The surface that the binder covers is a small, largely helical patch on an NAD(P)-binding protein from leotiomyceta. It displays a proline, a methionine and a tryptophan, along with a glutamine, an alanine, an asparagine and a loop serine. The binder is a 73-residue helical minibinder. All structures and outcomes described here come from model predictions, and none has been measured in an experiment.

Target sequence: MGSKLWCIVGSSRGIGLEFVRQLLARGDQVIAAVRDPMSASELWQLTANSNRPGACEIHQCDVKSEQSIHAFATRMRQVLRHGIDYLVLNAGVLNYPNRATEISYSDFAHHLHTNTIGPIITAQRLLATGLPIGTIIFMSSDSGSALSFRDFEDGFGAYAASKAALNQMLRHMAAELRRKSSPTVILAMHPGEVSTDMADISTGWDIEGILTAQESVEAMLRVIPTKTIEHSGTFWTWEGKEHPW

Starting binder sequence: SMTIEEVHGHAAKELENLPKALADNDPHQAKVAKNKIDYLRTSGPAKIAVVRVTHPKTVQDIEDIKVIYEALK

Folding the sequences together gives this model.
């Protein structure tokens, strides 16, 4: 199997860092995009572990900054010759609790900028470079599913809204690309309830089925490569089950 | 984006870390420090300094270039 090029946006910790770890271990190439490269200590350790020169390149991208996204897309156009096989938009925030009746304007905007606007605009700017992109994976959440609303899950209002907005935007992106006969596949993924994302939050109920980042990424790396253009504009769990919008 | 002073500060730190790692017989940490230095060489301020060396336009350009080259030699 020839190596694949993965671009992981939001790779300094948690799920994103674990993507980098497992991808490098299996011989793939990684562009690791992070808000602040000089602070990404674990990522530097991973890059130094690799015995393949250039297997992981660290690049700056702050998904909350239009200027940063644009600069990142320009750099990718300049340094990549053959495009991106897999683009993972993993950057996100969850400030718990974020209740609909209590959240401040600024914290709601923060969730929308980080979880919705940033990922969509990053994908848009990379597509606009003309680089071929095989599959775009938006890290989403079952909390963003309108059909699967769970009224007992107190404190996730703004987070859920941000993922629902992301879900709707990526569906439009998939439809627009299909109308242009683009071969690019657009997926939404729910990574499960991952311990690194749930660390230090206290809910009024027991969250079931908490995964390690290792378990979640291992599973998603089995699911993502099975999806083809026929799956573009669909939502999948880490288990490989299609999830309702 | 980093300022010239931020690049210099980061470079100075890694130029301290590299010989320390070698003295400690820790080739992994030496590689970490070297990789960070290599990243800093490609940063915006460092790239601007290289362009300005070939086409300096002001006295400030020359001073900025000197600071960056000293930090990254």
């Amino acid at each position: 199997m020839g190596s694949k090029l993965w671009c992981i946006v939001g790779s300094s910790r948690g799920i994103g860092l674990e993507f980098v770890r497992q991808l490098l271990a299996r011989g793939d190439q990684v562009i690791a995009a992070v808000r602040d490269p000089m602070s990404a200590s674990e990522l530097w350790q991973l890059t130094a572990n690799s015995n393949r020169p250039g297997a992981c390149e660290i690049h700056q991208c702050d998904v909350k900054s239009e200027q940063s996204i644009h600069a990142f897309a320009t750099r990718m156009r300049q340094v990549l010759r053959h495009g991106i096989d897999y683009l993972v938009l993993n950057a996100g925030v969850l400030n718990y609790p974020n209740r609909a009746t209590e959240i401040s304007y600024s914290d709601f905007a923060h969730h929308l900028h980080t979880n919705t606007i940033g990922p969509i605009i990053t994908a848009q700017r990379l597509l606009a470079t003309g680089l071929p992109i095989g599959t775009i994976i938006f890290m989403s959440s079952d909390s963003g599913s309108a059909l699967s609303f769970r009224d007992f899950e107190d404190g996730f209002g703004a987070y859920a809204a941000s993922k629902a907005a992301l879900n709707q935007m990526l569906r439009h992106m998939a439809a627009e690309l299909r109308r242009k006969s683009s071969p690019t596949v657009i997926l939404a993924m729910h990574p499960g309830e991952v311990s690194t994302d749930m660390a230090d939050i206290s809910t009024g109920w027991d969250i079931e089925g908490i995964l390690t980042a290792q378990e979640s990424v291992e599973a998603m790396l089995r699911v993502i490569p099975t999806k083809t253009i026929e799956h573009s504009g669909t939502f999948w769990t880490w288990e490989g089950k299609e999830h309702p919008w | 984006s980093m300022t010239i002073e931020e690049v210099h500060g980061h470079a100075a730190k890694e130029l301290e870390n590299l010989p320390k790692a070698l003295a400690d017989n820790d080739p992994h940490q030496a590689k970490v420090a070297k990789n960070k230095i290599d990243y800093l060489r490609t940063s915006g301020p460092a790239k601007i300094a290289v362009v300005r060396v070939t086409h300096p336009k002001t006295v400030q350009d020359i001073e900025d270039i000197k600071v960056i080259y000293e930090a990254l030699k």

The binder meets the target mainly through its second helix. There, His28, Gln29 and Lys31 form hydrogen bonds in the target's Gln45 to Ser50 stretch, while Val32, Asn35, Lys36, Tyr39 and Leu40 are spread across the target's Pro37, Met38 and Trp44. The binder's Met2 and His10 also reach target Met38. Substitutions always refer to the binder, and each variant is made from and compared with the baseline, the best design up to that point.

## Variant 1

Does G44N/I68T leave the predicted affinity of the binder intact?

Predicted affinity actually increases. Binder position 44 lies in a loop and position 68 in the fourth helix, and neither holds a steady contact with the target before or after, so the contacts do not explain the gain. Asparagine is less flexible than glycine and threonine is more polar than isoleucine, so the effect may lie within the binder itself. Both substitutions enter the baseline.

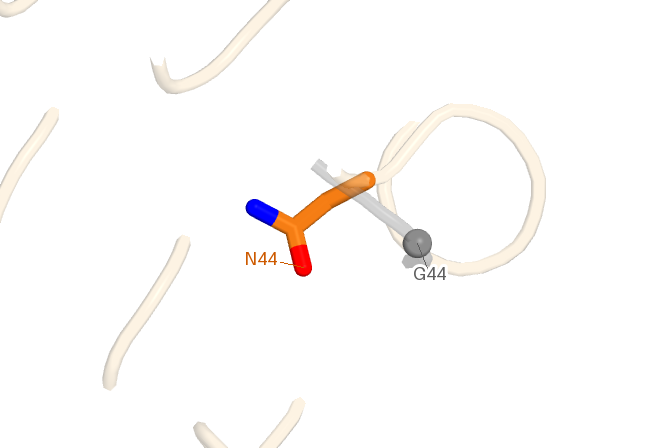
G44N is shown with the old residue in gray and the new side chain in orange; target residues, blue in these close-ups, are too distant to appear. Each close-up shows one of several predicted models, with close polar atoms joined by dashes; the text goes by what most predictions agree on, which may be fewer bonds.

## Variant 2

Does N17D/V51L compromise predicted binding?

No, it strengthens predicted binding. The binder gains a negative charge in its first helix and a slightly larger hydrophobic side chain in its third. Neither site engages the target steadily in either form. Leucine generally suits a helix better than valine does, which might help, but the two changes cannot be judged separately. The pair is carried forward.

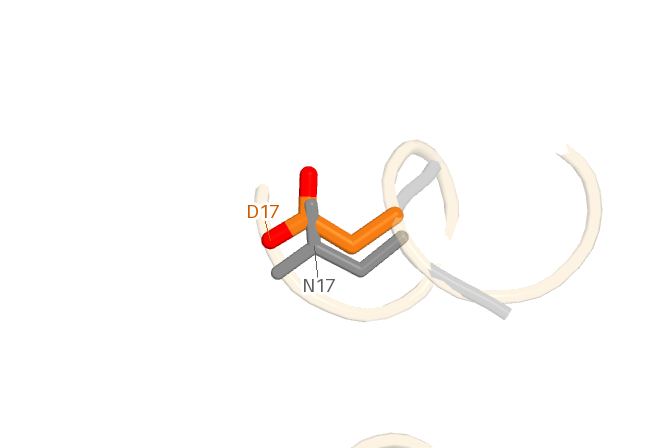
N17D is seen up close, with no target residue near enough to draw.

## Variant 3

Is complex formation with the target predicted to be favoured or disfavoured by P19K/R41Y?

It is predicted to be favoured. Once again, neither the old nor the new residues make lasting contact with the target. Proline cannot donate a backbone hydrogen bond, so replacing it with lysine could steady the binder's first helix. That is only an inference, and Tyr41, in the second helix, may contribute as well. The baseline takes up both substitutions.

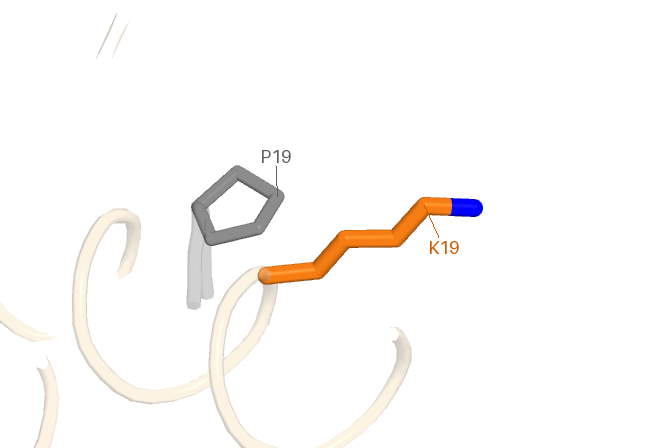
The site of P19K has no target residue close enough to be shown.

## Variant 4

How does predicted affinity change with H28T/V32Y?

Predicted affinity falls sharply. In the baseline, the binder's His28 hydrogen-bonds to target Gln45 and Asn49 and lies against Ala48, while its Val32 nestles against target Trp44 and Gln45. The variant yields no reliable bound arrangement, so its contacts cannot be read. Threonine may be too short to replace the histidine ring, and tyrosine may be too bulky for the valine's space. The baseline is unchanged.

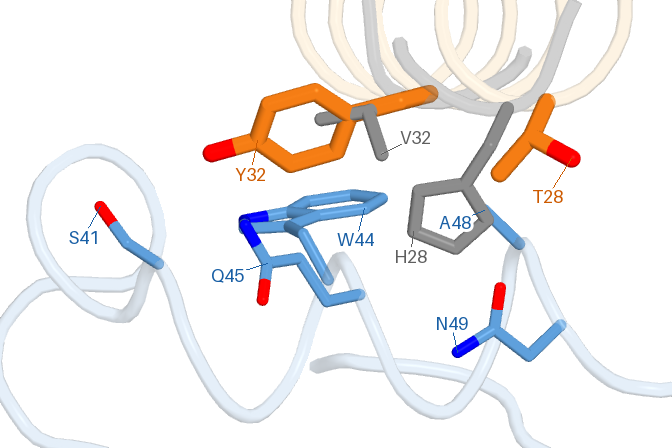
H28T/V32Y is shown with target Ser41, Trp44, Gln45, Ala48 and Asn49.

## Variant 5

Is the V32N/K36I variant predicted to be the better binder here?

No, it is predicted to be much worse. The binder's Asn32 still touches target Trp44 and trades valine's packing against Gln45 for a hydrogen bond to that residue's backbone. Ile36 contacts target Met38 and Trp44, as Lys36 does. With so much retained, the cause is uncertain. Burying a polar amide beside tryptophan may cost more than the new bond repays, or branched isoleucine may fit less well than lysine's long, flexible chain. Neither substitution is kept.

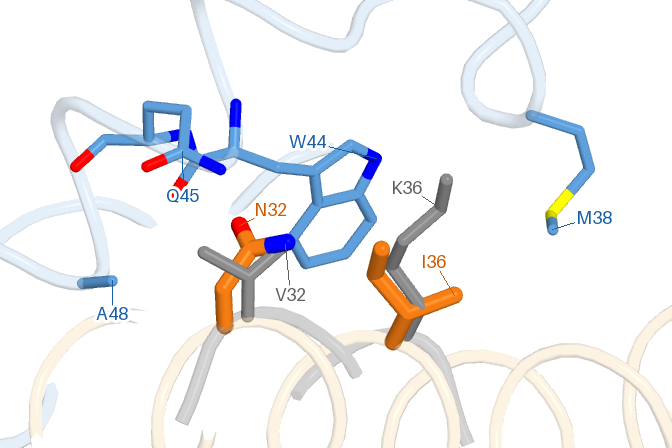
V32N/K36I appears beside target Met38, Trp44, Gln45 and Ala48.

## Variant 6

Does K31F/Y39F leave the modelled affinity intact?

No, modelled affinity drops steeply. The binder's Lys31 hydrogen-bonds to the backbone of target Ala48 and Ser50. Phe31 still rests on Ala48, but its side chain has no donor and those bonds disappear. Phe39 keeps the tyrosine's contacts with target Pro37, Met38 and Trp44. The lost bonds are the more visible explanation, although a cost from removing the tyrosine hydroxyl cannot be excluded. The baseline stands.

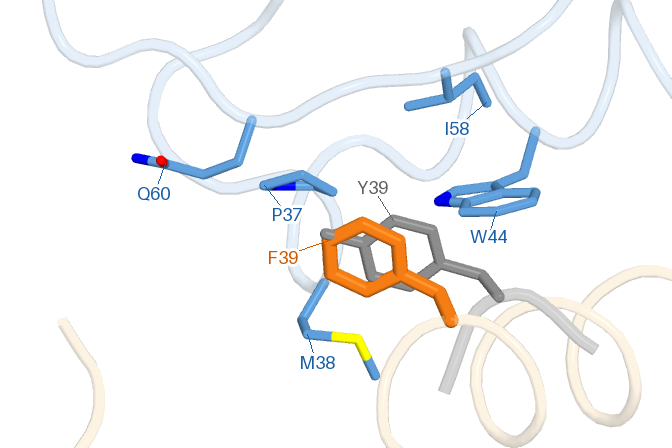
Y39F is drawn with target Pro37, Met38, Trp44, Ile58 and Gln60.

## Variant 7

Is predicted binding compromised by H28L/Q29Y?

Yes, predicted binding is severely compromised. The binder's Leu28 lies against target Ala48 and Asn49 but lacks histidine's hydrogen bonds and no longer meets Gln45. Tyr29 loses the bond that Gln29 makes to Gln45 and finds no steady partner. Even the binder's unchanged Lys31 lets go of the target Ser50 backbone. This polar end of the site seems to need well-placed hydrogen-bonding groups, and the variant is set aside.

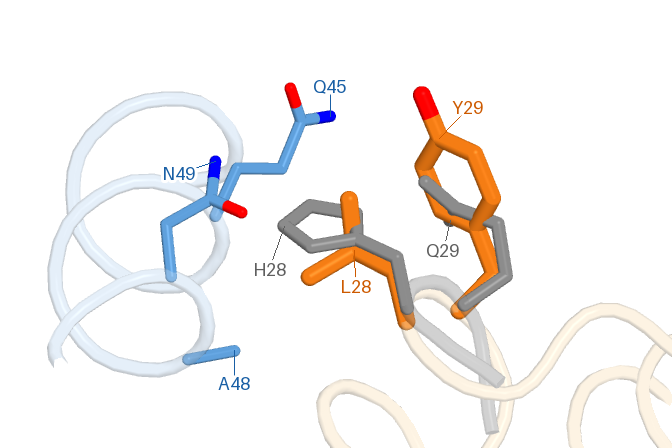
H28L/Q29Y is pictured with target Gln45, Ala48 and Asn49.

## Variant 8

Does the model favour or disfavour complex formation with Q29V/N35A?

The model strongly disfavours it. The binder's Val29 cannot make glutamine's hydrogen bond to target Gln45 and has no stable contact. Ala35 still touches target Trp44, though with a smaller side chain than asparagine. The bond from binder Lys31 to the target Ser50 backbone is also lost, which suggests that neighbouring contacts depend on one another. The baseline keeps Gln29 and Asn35.

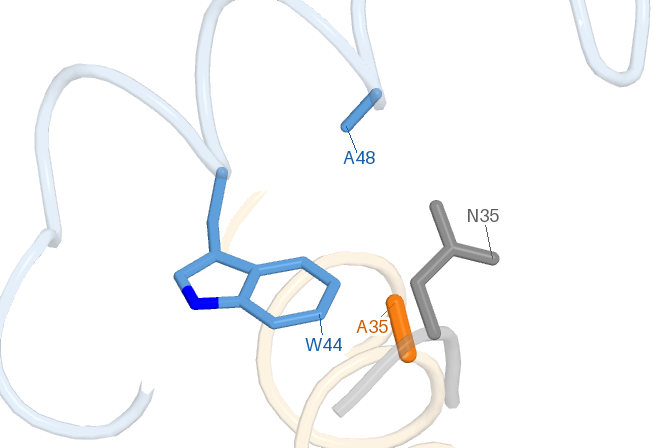
N35A is shown next to target Trp44 and Ala48.

## Variant 9

What change in predicted affinity results from H28N/N35W?

Predicted affinity falls a long way. The binder's Asn28 keeps a hydrogen bond to target Asn49, but loses the one to Gln45 along with histidine's packing. Trp35 extends beyond target Trp44 to Thr47 and Ala48, while binder Lys31 again loses its bond to the Ser50 backbone. The wider aromatic contact apparently fails to offset these losses, and the large ring could itself be disruptive. Neither change goes forward.

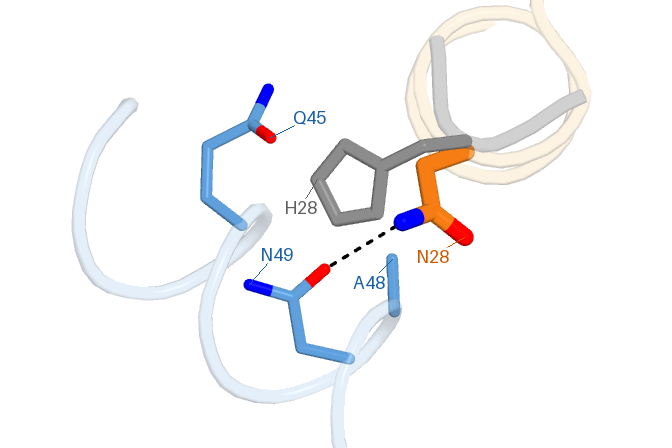
H28N is displayed with target Gln45, Ala48 and Asn49.

## Variant 10

Is M2K/Y39A predicted to bind better than the baseline?

No, it is predicted to bind far worse. In the baseline, binder Met2 reaches target Met38 from a loop, and binder Tyr39 spans target Pro37, Met38 and Trp44. The model cannot place the variant on the target with any assurance. Alanine removes a broad ring and lysine brings charge toward a hydrophobic patch, so either could be responsible. The baseline remains as it is.

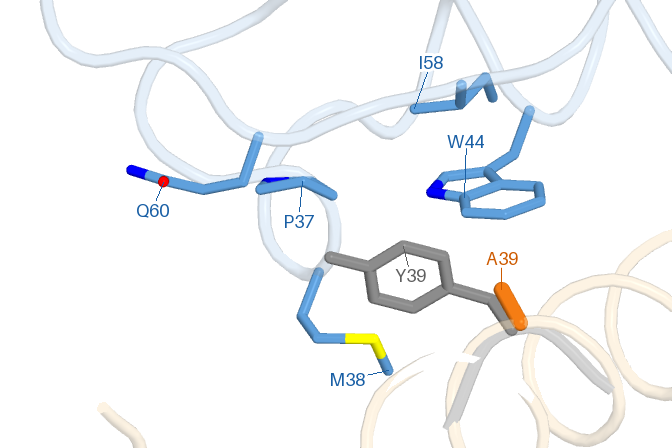
Y39A, with the variant laid onto the earlier design's pose, is shown with target Pro37, Met38, Trp44, Ile58 and Gln60.

## Variant 11

Is the expected affinity still intact after H10Y/K36S?

No, expected affinity drops greatly. The binder's His10, in the first helix, leans on target Met38, and its Lys36 lies along both Met38 and Trp44. No dependable binding mode emerges for the variant. Serine lacks the hydrocarbon stem that lets lysine cover nonpolar surface, and tyrosine may crowd the space that histidine occupies. Both substitutions are dropped.

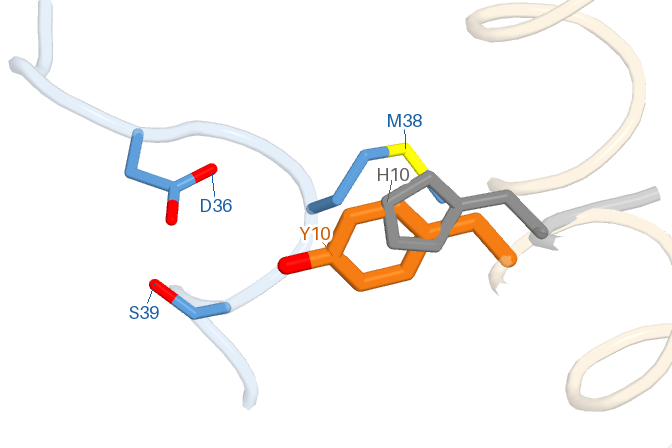
H10Y is drawn near target Asp36, Met38 and Ser39.

## Variant 12

Does A49E/A71K compromise binding in the model?

No, modelled binding is about the same. These binder positions, in the third and fourth helices, have no steady target contact as alanines or as charged residues. Glutamate and lysine both sit comfortably on helix surfaces, which may be why they are tolerated. With no clear gain, the baseline retains its alanines.

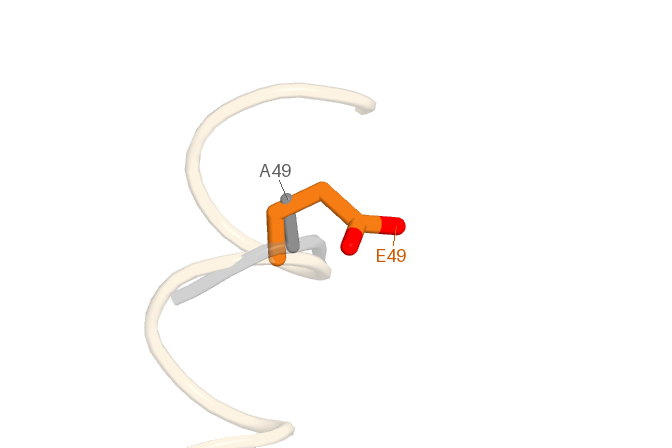
A49E is viewed up close, with no target residue within drawing range.

## Variant 13

Is formation of the complex predicted to be favoured or disfavoured by M2R/L40N?

It is predicted to be heavily disfavoured. The binder's Arg2 keeps methionine's contact with target Met38 and adds a salt bridge to target Asp36. Binder Asn40 touches Met38, as Leu40 does. However, two hydrophobic neighbours of Met38 have become polar, and an exposed salt bridge plausibly cannot make up for that. The variant is not adopted.

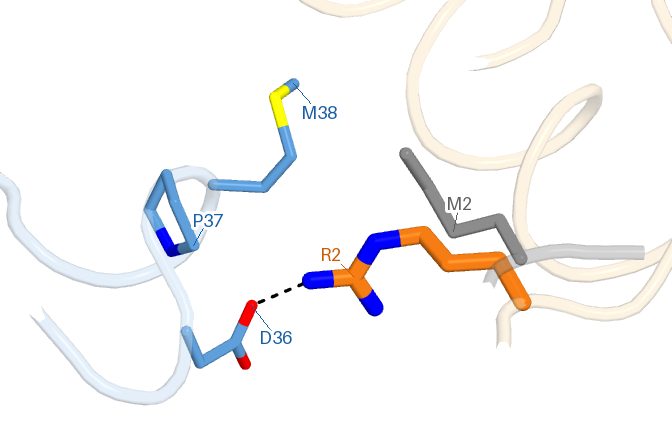
M2R is shown alongside target Asp36, Pro37 and Met38.

## Variant 14

How does predicted affinity respond to E14S/N35F?

Predicted affinity falls. In the current baseline, Glu14 of the binder's first helix rests against target Met38, whereas the shorter Ser14 only grazes it. Binder Phe35 adds target Thr47 and Ala48 to the Trp44 contact, just as tryptophan does at this position. The loss may come from uncovering Met38, from a poorly fitting ring, or from both. The baseline carries on unaltered.

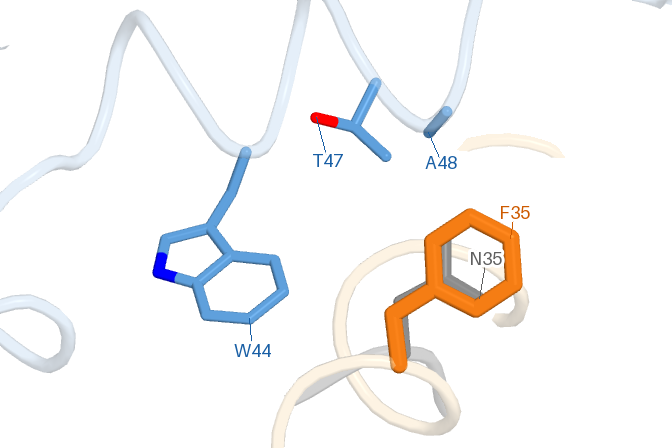
N35F is pictured against target Trp44, Thr47 and Ala48.

## Variant 15

Is H28M/K36R predicted to make the better binder?

No, it is predicted to be worse, though by less than the other variants that replace His28. The binder's Met28 touches target Ala48 and Asn49 but gives up histidine's hydrogen bonds and its contact with Gln45. Arg36 preserves lysine's packing on target Met38 and Trp44 and adds a hydrogen bond to the Met38 backbone. Arginine might soften the loss, but it is never tested alone. Neither substitution is retained.

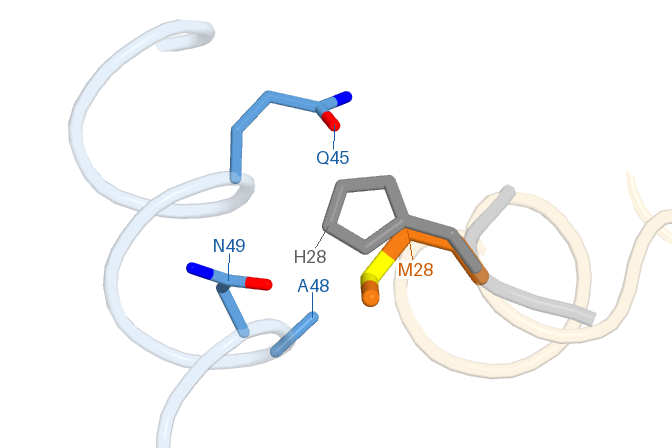
H28M is seen with target Gln45, Ala48 and Asn49.

## What this target wants from a binder

The best design is variant 3, which carries N17D/P19K/R41Y/G44N/V51L/I68T and is predicted to bind far better than the starting design. Its interface is modelled with confidence, keeping the original contacts and adding binder Glu14 against target Met38.

Final binder sequence: SMTIEEVHGHAAKELEDLKKALADNDPHQAKVAKNKIDYLYTSNPAKIAVLRVTHPKTVQDIEDIKVTYEALK

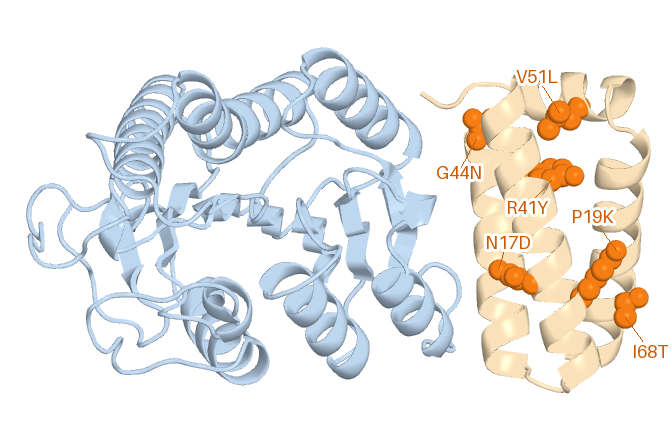
The final complex shows the target in pale blue and the binder in pale orange, with side chains that differ from the start as orange spheres.

The predictions favour an interface carried by the binder's second helix. At the polar end, they favour His28, whose ring both packs and bonds to target Gln45 and Asn49, Gln29 as another partner for Gln45, and Lys31 as a long donor to the target backbone at Ala48 and Ser50. Against target Trp44, they favour compact, nonpolar Val32, modestly sized Asn35, the long stem of Lys36 and the broad ring of Tyr39. Around target Met38, they favour hydrophobic Met2 and Leu40, with further cover from His10 and Glu14. Because substitutions come in pairs, each of these preferences is an inference.

The predictions argue against removing the polar end's hydrogen bonds, shortening the side chains that cover Met38 and Trp44, or making their hydrophobic partners polar. No variant with an extra hydrogen bond, salt bridge or larger ring at the interface comes out ahead. Every predicted gain comes from positions without steady target contact, so the favoured approach is to preserve the binding face and refine the helices and loops that support it.